Designing a minibinder for a cupredoxin domain

The target is a cupredoxin domain-containing protein from Alphaproteobacteria.

Target sequence: MAFGVCAAWAADTVTVSQSRRVFDPPQIDIVRGTTVRFVNDDGRLLHQVYTSSPTFSFDSGEQKPGATVEARFDKPGTFTVLCGIHPKMRLSVTVR

Starting binder sequence: QLEELMKPFTKEEREEVKKSPQKHFANHIVNKAFDELGLSEEEREKYKDKMFRVAYRILLKVDLDPELAKKLRKLIYNYVKEKQ

Co-folded model of the target and the binder:
Amino acid sequence: MAFGVCAAWAADTVTVSQSRRVFDPPQIDIVRGTTVRFVNDDGRLLHQVYTSSPTFSFDSGEQKPGATVEARFDKPGTFTVLCGIHPKMRLSVTVR
Amino acid sequence: QLEELMKPFTKEEREEVKKSPQKHFANHIVNKAFDELGLSEEEREKYKDKMFRVAYRILLKVDLDPELAKKLRKLIYNYVKEKQ
Repeated sequence: MAFGVCAAWAADTVTVSQSRRVFDPPQIDIVRGTTVRFVNDDGRLLHQVYTSSPTFSFDSGEQKPGATVEARFDKPGTFTVLCGIHPKMRLSVTVR
Repeated sequence: QLEELMKPFTKEEREEVKKSPQKHFANHIVNKAFDELGLSEEEREKYKDKMFRVAYRILLKVDLDPELAKKLRKLIYNYVKEKQ
């Protein structure tokens, strides 16, 4: 029974940075129930994080420099997260 | 110039707008300015298409920071207030 090894990682939060008009990393693979922290790491620009799908949608609205937005992904599938200010910014979130 | 930003979309522009994530944020900005003005549904219908075109075209041209976003909302606010 190797319980001390497994218990230390039970609660997951994955951080995605927004700077230079990209999501970094641009793709993540997570399990259901993971919270994703979107951090606007630009010193000047506004960003936004939103997704729209049949099973899960969210929209941060205006995300000021330094602001953090969290979203919990509870449904399996692949979700595209976008910025409505910078149309080439996209993040692929695969939820198992 | 404001009049240039308000001109109707061409057919090509309408197709591009349908696919653009920027339409979502343009609508957000316009609705926020209209909320600040306290516009009725009738008043919103009068101005929404014109103000959407203004916001959308500015989003194509500039990277927004908080100060520019405030200026854009104020531009919309002032235009509508002066027309009432």

Every structure and binding outcome here comes from computation rather than from experiment.

The first candidate pairs F25→L, in the binder's third helix, with L64→F, in the loop before its fifth, and is predicted to be deleterious. One mutation removes an aromatic ring and the other adds one. Neither the starting design nor the candidate settles reliably on the target, so no contacts can explain the difference. The starting design remains the incumbent, the best design so far.

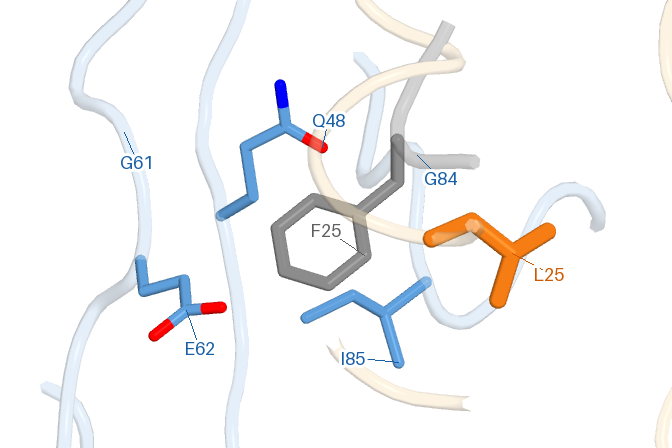
Binder F25→L near target Q48, E62 and I85, with the old side chain in gray, the new one in orange and target residues in blue. Only one of the repeated predictions is pictured each time, with dashes for its possible hydrogen bonds; the discussion ignores those that don't recur across predictions.

H28→N with D63→Y is also predicted to be deleterious. A ring in the third helix becomes a small amide, and a negative charge in the loop becomes a bulky aromatic group. The binder's placement stays uncertain, and both mutations are dropped.

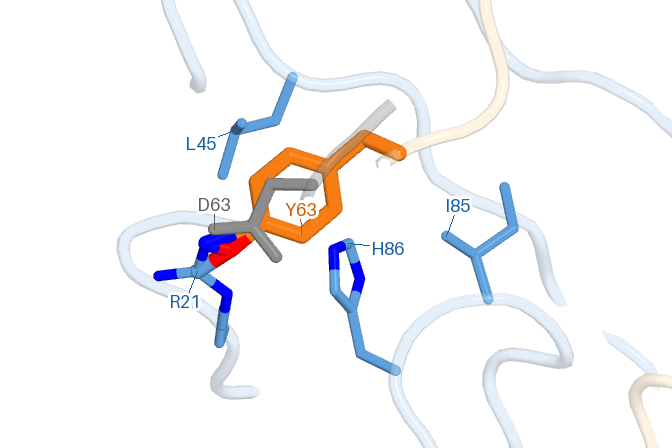
Binder D63→Y with target R21, L45, I85 and H86.

For H24→V with L59→P, the prediction is again deleterious. Valine removes a polar group from the binder's third helix. Proline, which cannot donate a backbone hydrogen bond, may disturb the fourth, although no dependable model of the complex supports that inference.

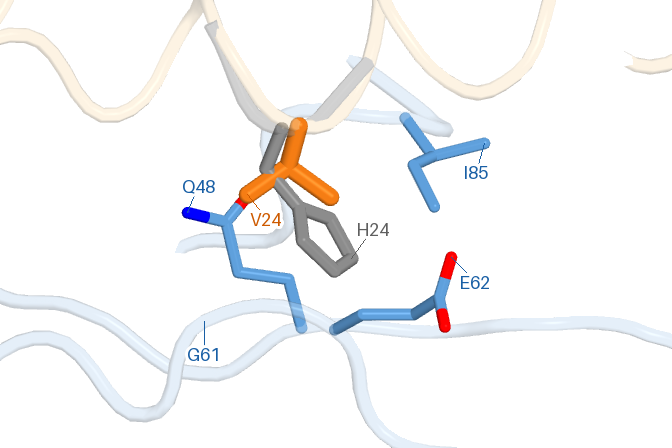
Binder H24→V with target Q48, G61, E62 and I85, the old binder overlaid on the new pose.

The next candidate, P21→T with L64→Y, is predicted to be deleterious. Threonine frees the backbone of the binder's third helix from proline's rigid ring, and tyrosine puts a larger, more polar side chain in the loop. No definite binding mode emerges.

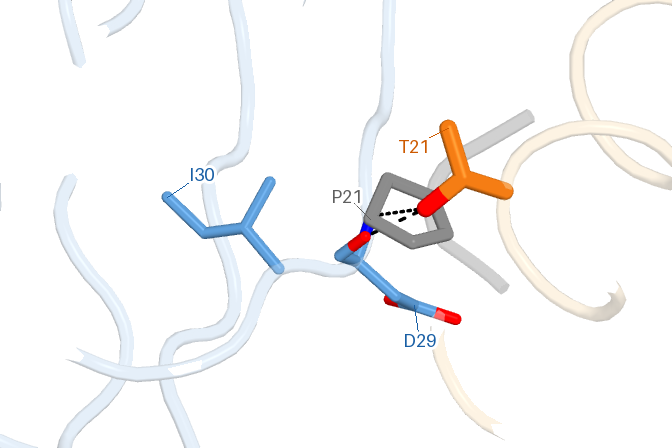
Binder P21→T with target D29 and I30, the old binder overlaid on the new pose.

P21→M and F25→Y, both in the binder's third helix, are together predicted to be deleterious. Methionine brings a flexible nonpolar chain, and tyrosine adds a hydroxyl to the existing ring. The complex is still too uncertain to interpret, and the starting design stays the incumbent.

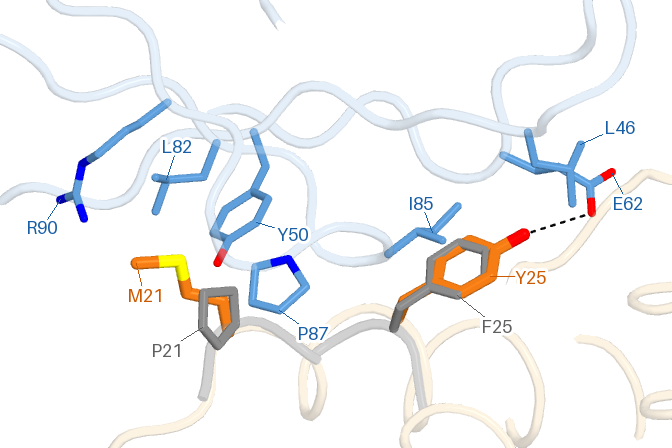
Binder F25→Y and P21→M with target Y50, E62, I85 and P87.

Combining H24→R with F25→Y is predicted to be strongly beneficial. The binder now takes a well-defined position. Its R24 rests against target Y50 and forms a salt bridge with target D59, both on strands. Arginine suits such a site because its long stem can lie along a ring while its charged tip reaches an acid.

Binder Y25 nestles among the target loop residues Q48, E62, G84 and I85. It makes a backbone hydrogen bond with Q48 and another hydrogen bond with E62, plausibly through the hydroxyl that phenylalanine lacks. Tyrosine did not help when paired with M21, so the gain may need R24, the retained P21, or both. This candidate becomes the incumbent.

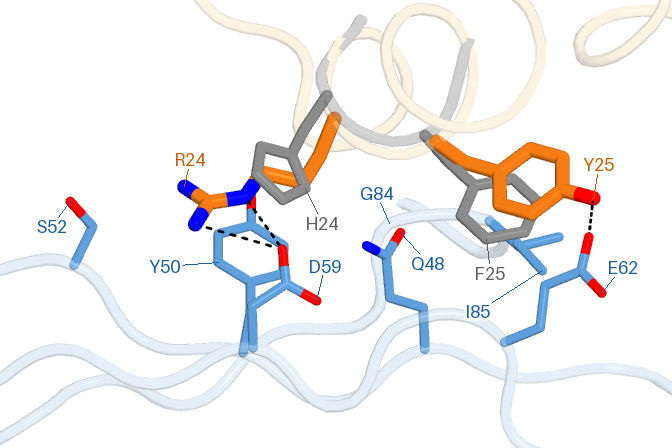
Binder F25→Y and H24→R with target Q48, Y50, D59, E62, G84 and I85.

Y25→H with P66→M is predicted to be strongly deleterious, and the defined binding mode disappears. Histidine is shorter than tyrosine and may be unable to fill the same space while reaching target E62. Binder P66, in the fifth helix, lies against target P65 in the incumbent, so its replacement could also contribute.

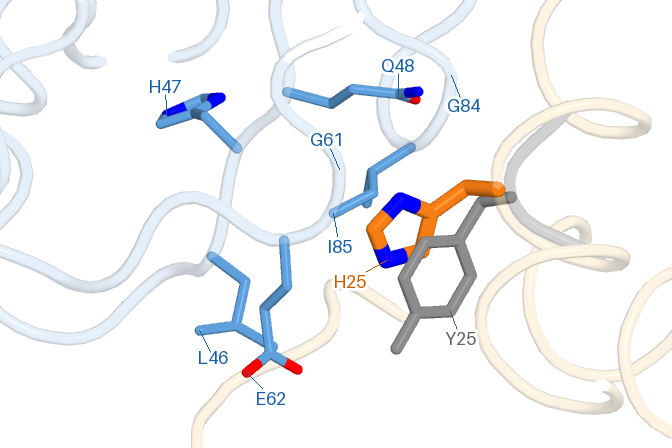
Binder Y25→H with target Q48, E62, G84 and I85.

A strongly deleterious effect is predicted for K32→G with A69→E. In the incumbent, K32 on the binder's third helix forms a salt bridge with target E62, while A69 on the fifth just grazes target L46 and E62. Glycine removes the positive partner and tends to weaken helices, and glutamate may bring a like charge close to E62. Either could explain why the binder no longer docks reliably.

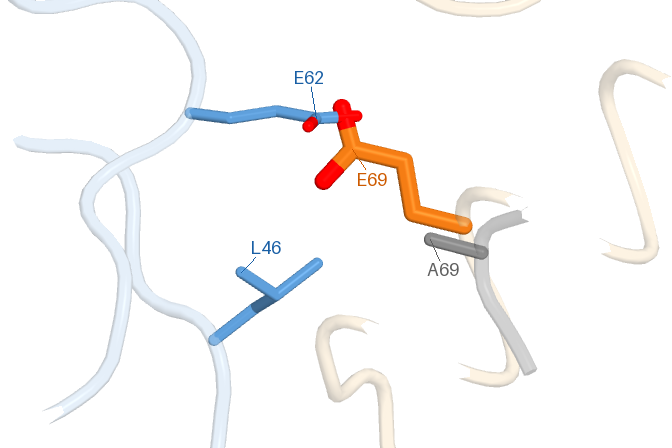
Binder A69→E with target L46 and E62, the variant overlaid on the earlier design's pose.

R24→Y with K32→W is likewise predicted to be strongly deleterious, leaving no trustworthy pose. The incumbent uses these binder residues for salt bridges to target D59 and E62. Aromatic rings offer packing surface but no positive charge, which suggests that bulk is a poor substitute beside these acids.

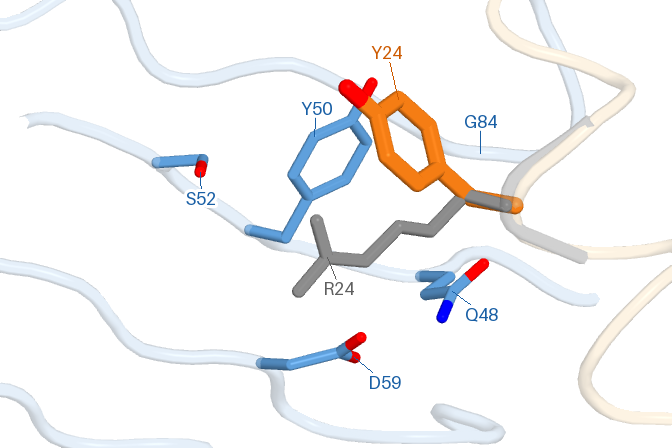
Binder R24→Y with target Q48, Y50 and D59, the variant overlaid on the earlier design's pose.

The candidate carrying P21→R and D63→E is predicted to be strongly deleterious. In the incumbent, binder P21 fits against target Y50 and P87, a ring-lined spot that seems suited to a compact nonpolar residue. Binder D63 forms a salt bridge with target R21, hydrogen-bonds to target H86 and touches target L45. Glutamate keeps the charge but adds a carbon, which may misplace it. The pose becomes uncertain, and the two effects cannot be separated.

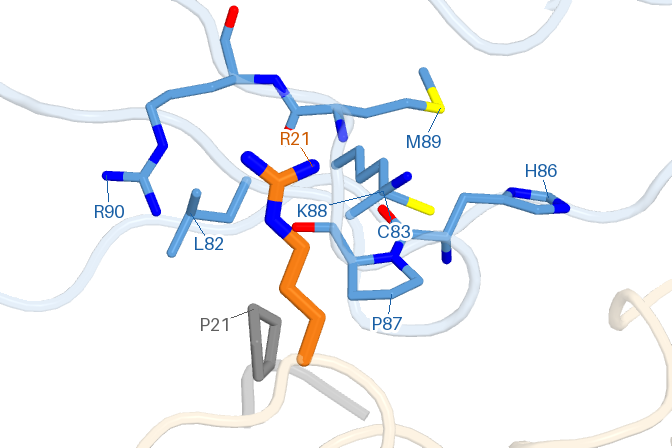
Binder P21→R with target L82, H86 and P87, the variant overlaid on the earlier design's pose.

L64→M with P66→E is predicted to be beneficial. Binder M64 keeps leucine's backbone-to-backbone hydrogen bond with target L46 but loses its packing against target I85. Binder E66 still touches target P65 and now also lies against target K64. A negative side chain is a reasonable neighbour for lysine, although no salt bridge appears.

Elsewhere, binder Q22 gains contact with target I85, and binder Y25 trades its packing on target G84 for a hydrogen bond between their backbones. The gain may therefore reflect a small resettling of the interface. Both mutations carry forward in the new incumbent.

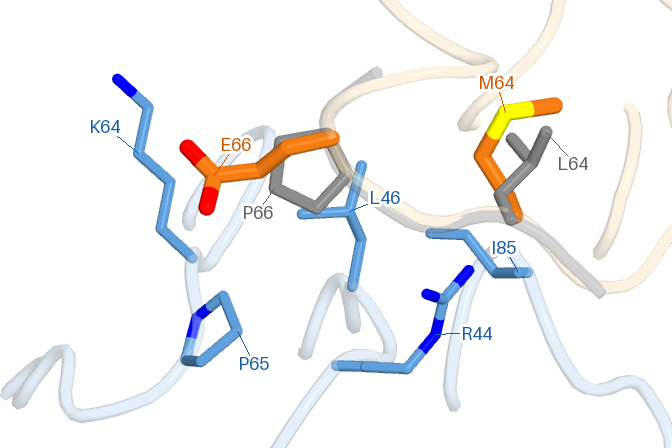
Binder P66→E and L64→M with target L46, K64, P65 and I85.

Next come E66→D and A69→V, predicted to be strongly deleterious. Aspartate keeps the charge but may fit less well against target K64 and P65. Valine adds a branched group where alanine only brushes target L46 and E62. Both new residues also favor helices less than the old ones, so the loss of a defined pose could originate within the binder's fifth helix.

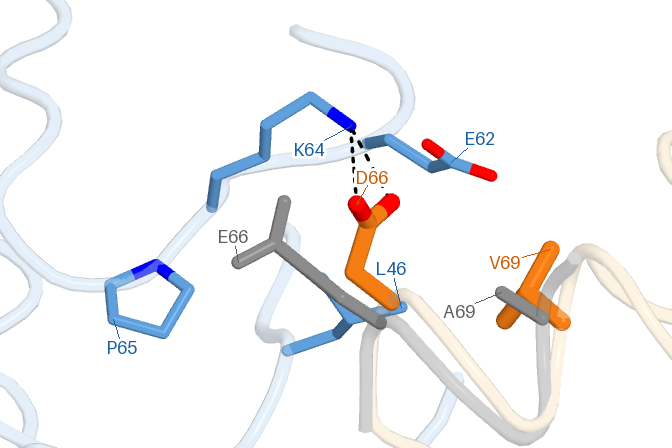
Binder E66→D and A69→V with target L46, E62, K64 and P65.

D65→A with E66→Q is predicted to be strongly deleterious, with no convincing placement on the target. In the incumbent, binder loop residue D65 lies against target R44 and forms a salt bridge with it, which alanine cannot do. Glutamine removes the charge beside target K64. The salt bridge is the more obvious loss, especially as uncharged proline was tolerated at binder position 66, but neither mutation is tested alone.

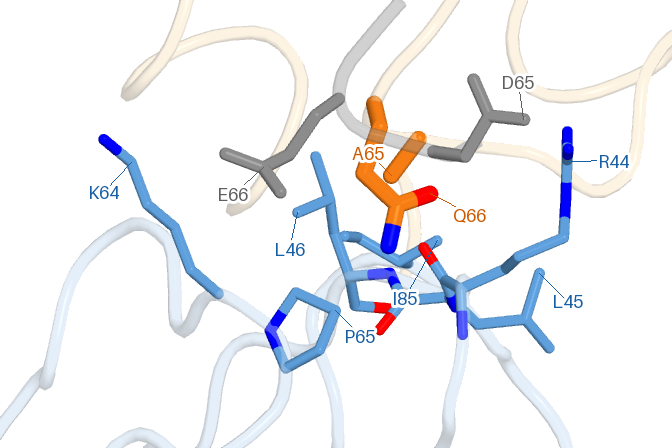
Binder E66→Q and D65→A with target R44, K64 and P65, the variant overlaid on the earlier design's pose.

Enlarging two residues of the third helix, through Y25→W and H28→R, is predicted to be strongly deleterious. Tryptophan lacks the tyrosine hydroxyl and may be too wide for the space among target Q48, E62 and I85. Binder H28 lies against target G61 and E62, and arginine, despite its complementary charge, may not reproduce that fit. The model no longer places the binder with confidence.

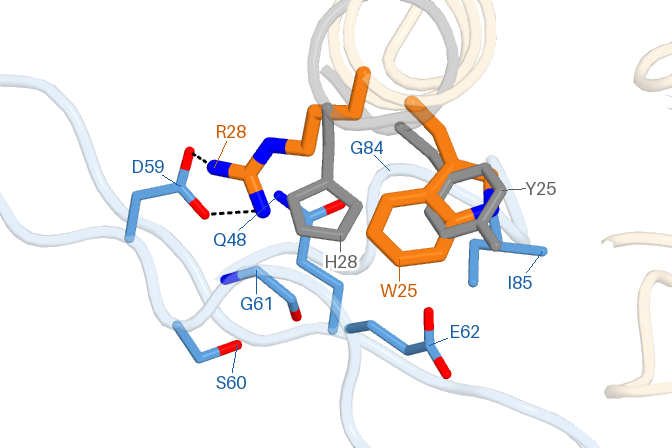
Binder Y25→W and H28→R with target Q48, G61, E62 and I85.

For R24→Y with Y25→N, the predicted effect is strongly deleterious. Tyrosine at binder position 24 cannot form the salt bridge with target D59. Asparagine at 25 can hydrogen-bond but has little of tyrosine's reach or packing surface. Both residues that arrived with the defined pose are gone, and so is the pose.

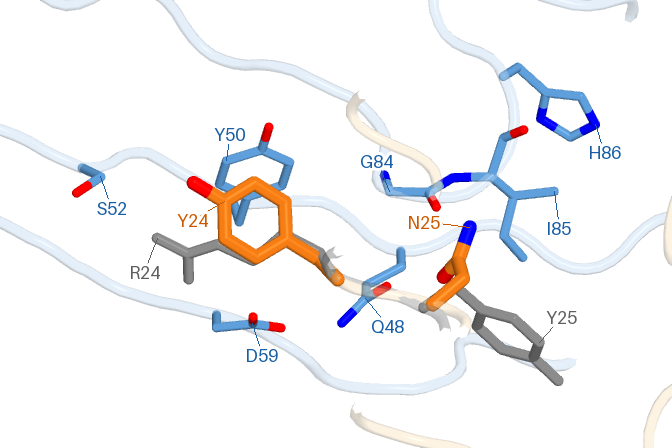
Binder Y25→N and R24→Y with target Q48, Y50, D59 and I85, the variant overlaid on the earlier design's pose.

L68→A and K83→N, both in the binder's fifth helix, are predicted to be beneficial. Neither position makes steady contact with the target before or after, so direct contacts do not explain the gain. Elsewhere, binder M64 now packs against target L46 and I85, binder Y25 regains its packing on target G84, and binder Q22 stops packing on I85. The mutations may subtly change how the helix and its preceding loop sit. This candidate takes over as the incumbent.

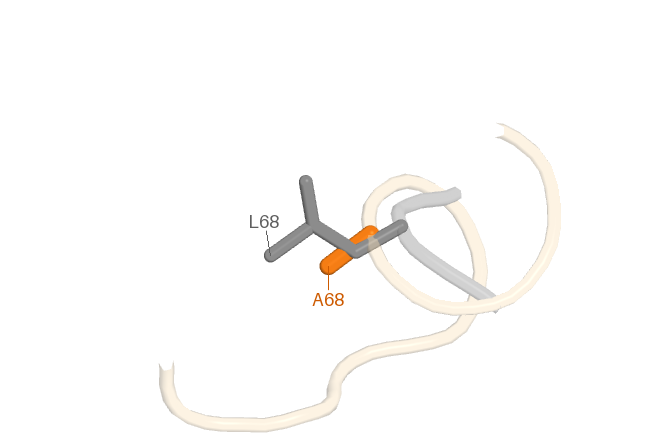
Binder L68→A, with no target residue close enough to be drawn.

D65→S with A69→L is predicted to be strongly deleterious, and the binding mode becomes uncertain. Serine is polar but cannot replace the salt bridge to target R44, while leucine may crowd target L46 and E62. Every replacement tried for binder D65 or A69 fares badly, though always alongside another mutation.

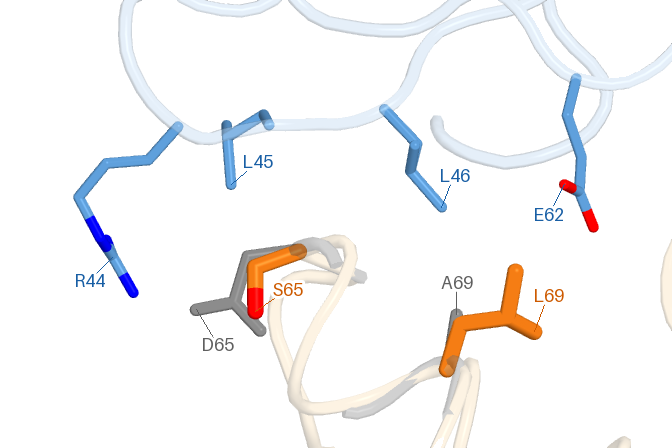
Binder D65→S and A69→L with target R44, L45, L46 and E62.

P21→L with R24→Y is predicted to be strongly deleterious. Leucine is nonpolar like proline but may not match its compact fit against target Y50 and P87. Tyrosine again gives up the salt bridge with target D59. No reliable pose remains, and the incumbent stands.

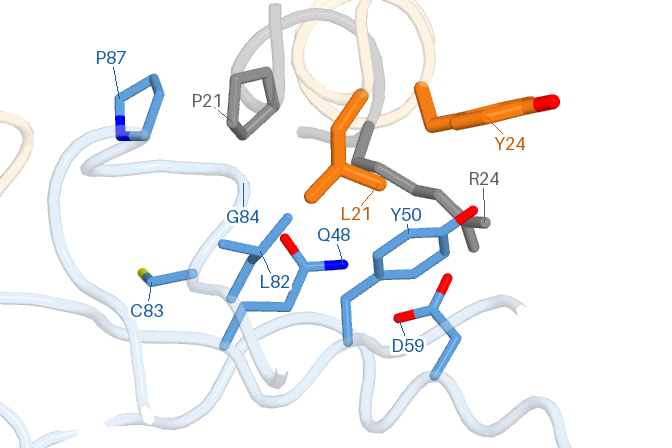
Binder P21→L and R24→Y with target Y50, D59 and P87.

The best design overall carries H24→R, F25→Y, L64→M, P66→E, L68→A and K83→N. It is predicted to be far better than the starting design, with a confidently modelled interface.

Final binder sequence: QLEELMKPFTKEEREEVKKSPQKRYANHIVNKAFDELGLSEEEREKYKDKMFRVAYRILLKVDMDEEAAKKLRKLIYNYVKENQ

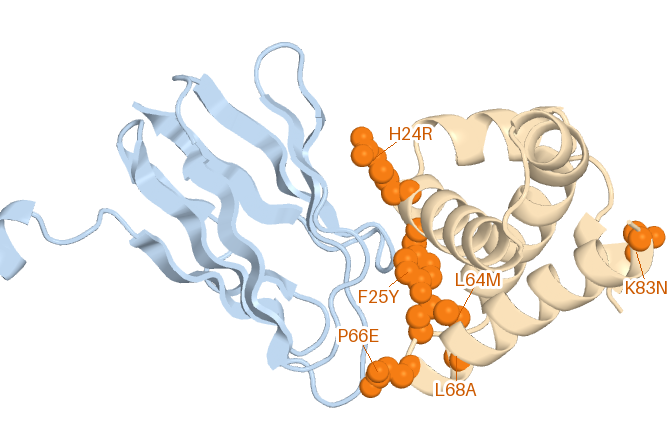
The final complex, with the target in pale blue, the binder in pale orange and side chains that differ from the start as orange spheres.

For this target, the predictions favor a binder with two contact regions. On its third helix, they favor arginine at 24 for target Y50 and D59, and tyrosine at 25 to combine packing with hydrogen bonds among target Q48, E62, G84 and I85. Around these, compact binder P21 meets target Y50 and P87, binder Q22 touches P87 and hydrogen-bonds to the I85 backbone, binder H28 covers target G61 and E62, and binder K32 supplies a positive charge for E62.

In the binder's loop, the predictions favor aspartate at 63 for target R21 and H86, and aspartate at 65 for target R44. Between them, flexible nonpolar M64 packs on target L46 and I85 while its backbone bonds to L46. Just beyond, binder E66 rests on target P65, and position 69 appears best kept small.

The predictions disfavor removing the charges at binder positions 24, 32 and 65, lengthening D63, replacing P21 or Y25, and enlarging A69. Because all mutations come in pairs, these preferences at single positions remain inferences.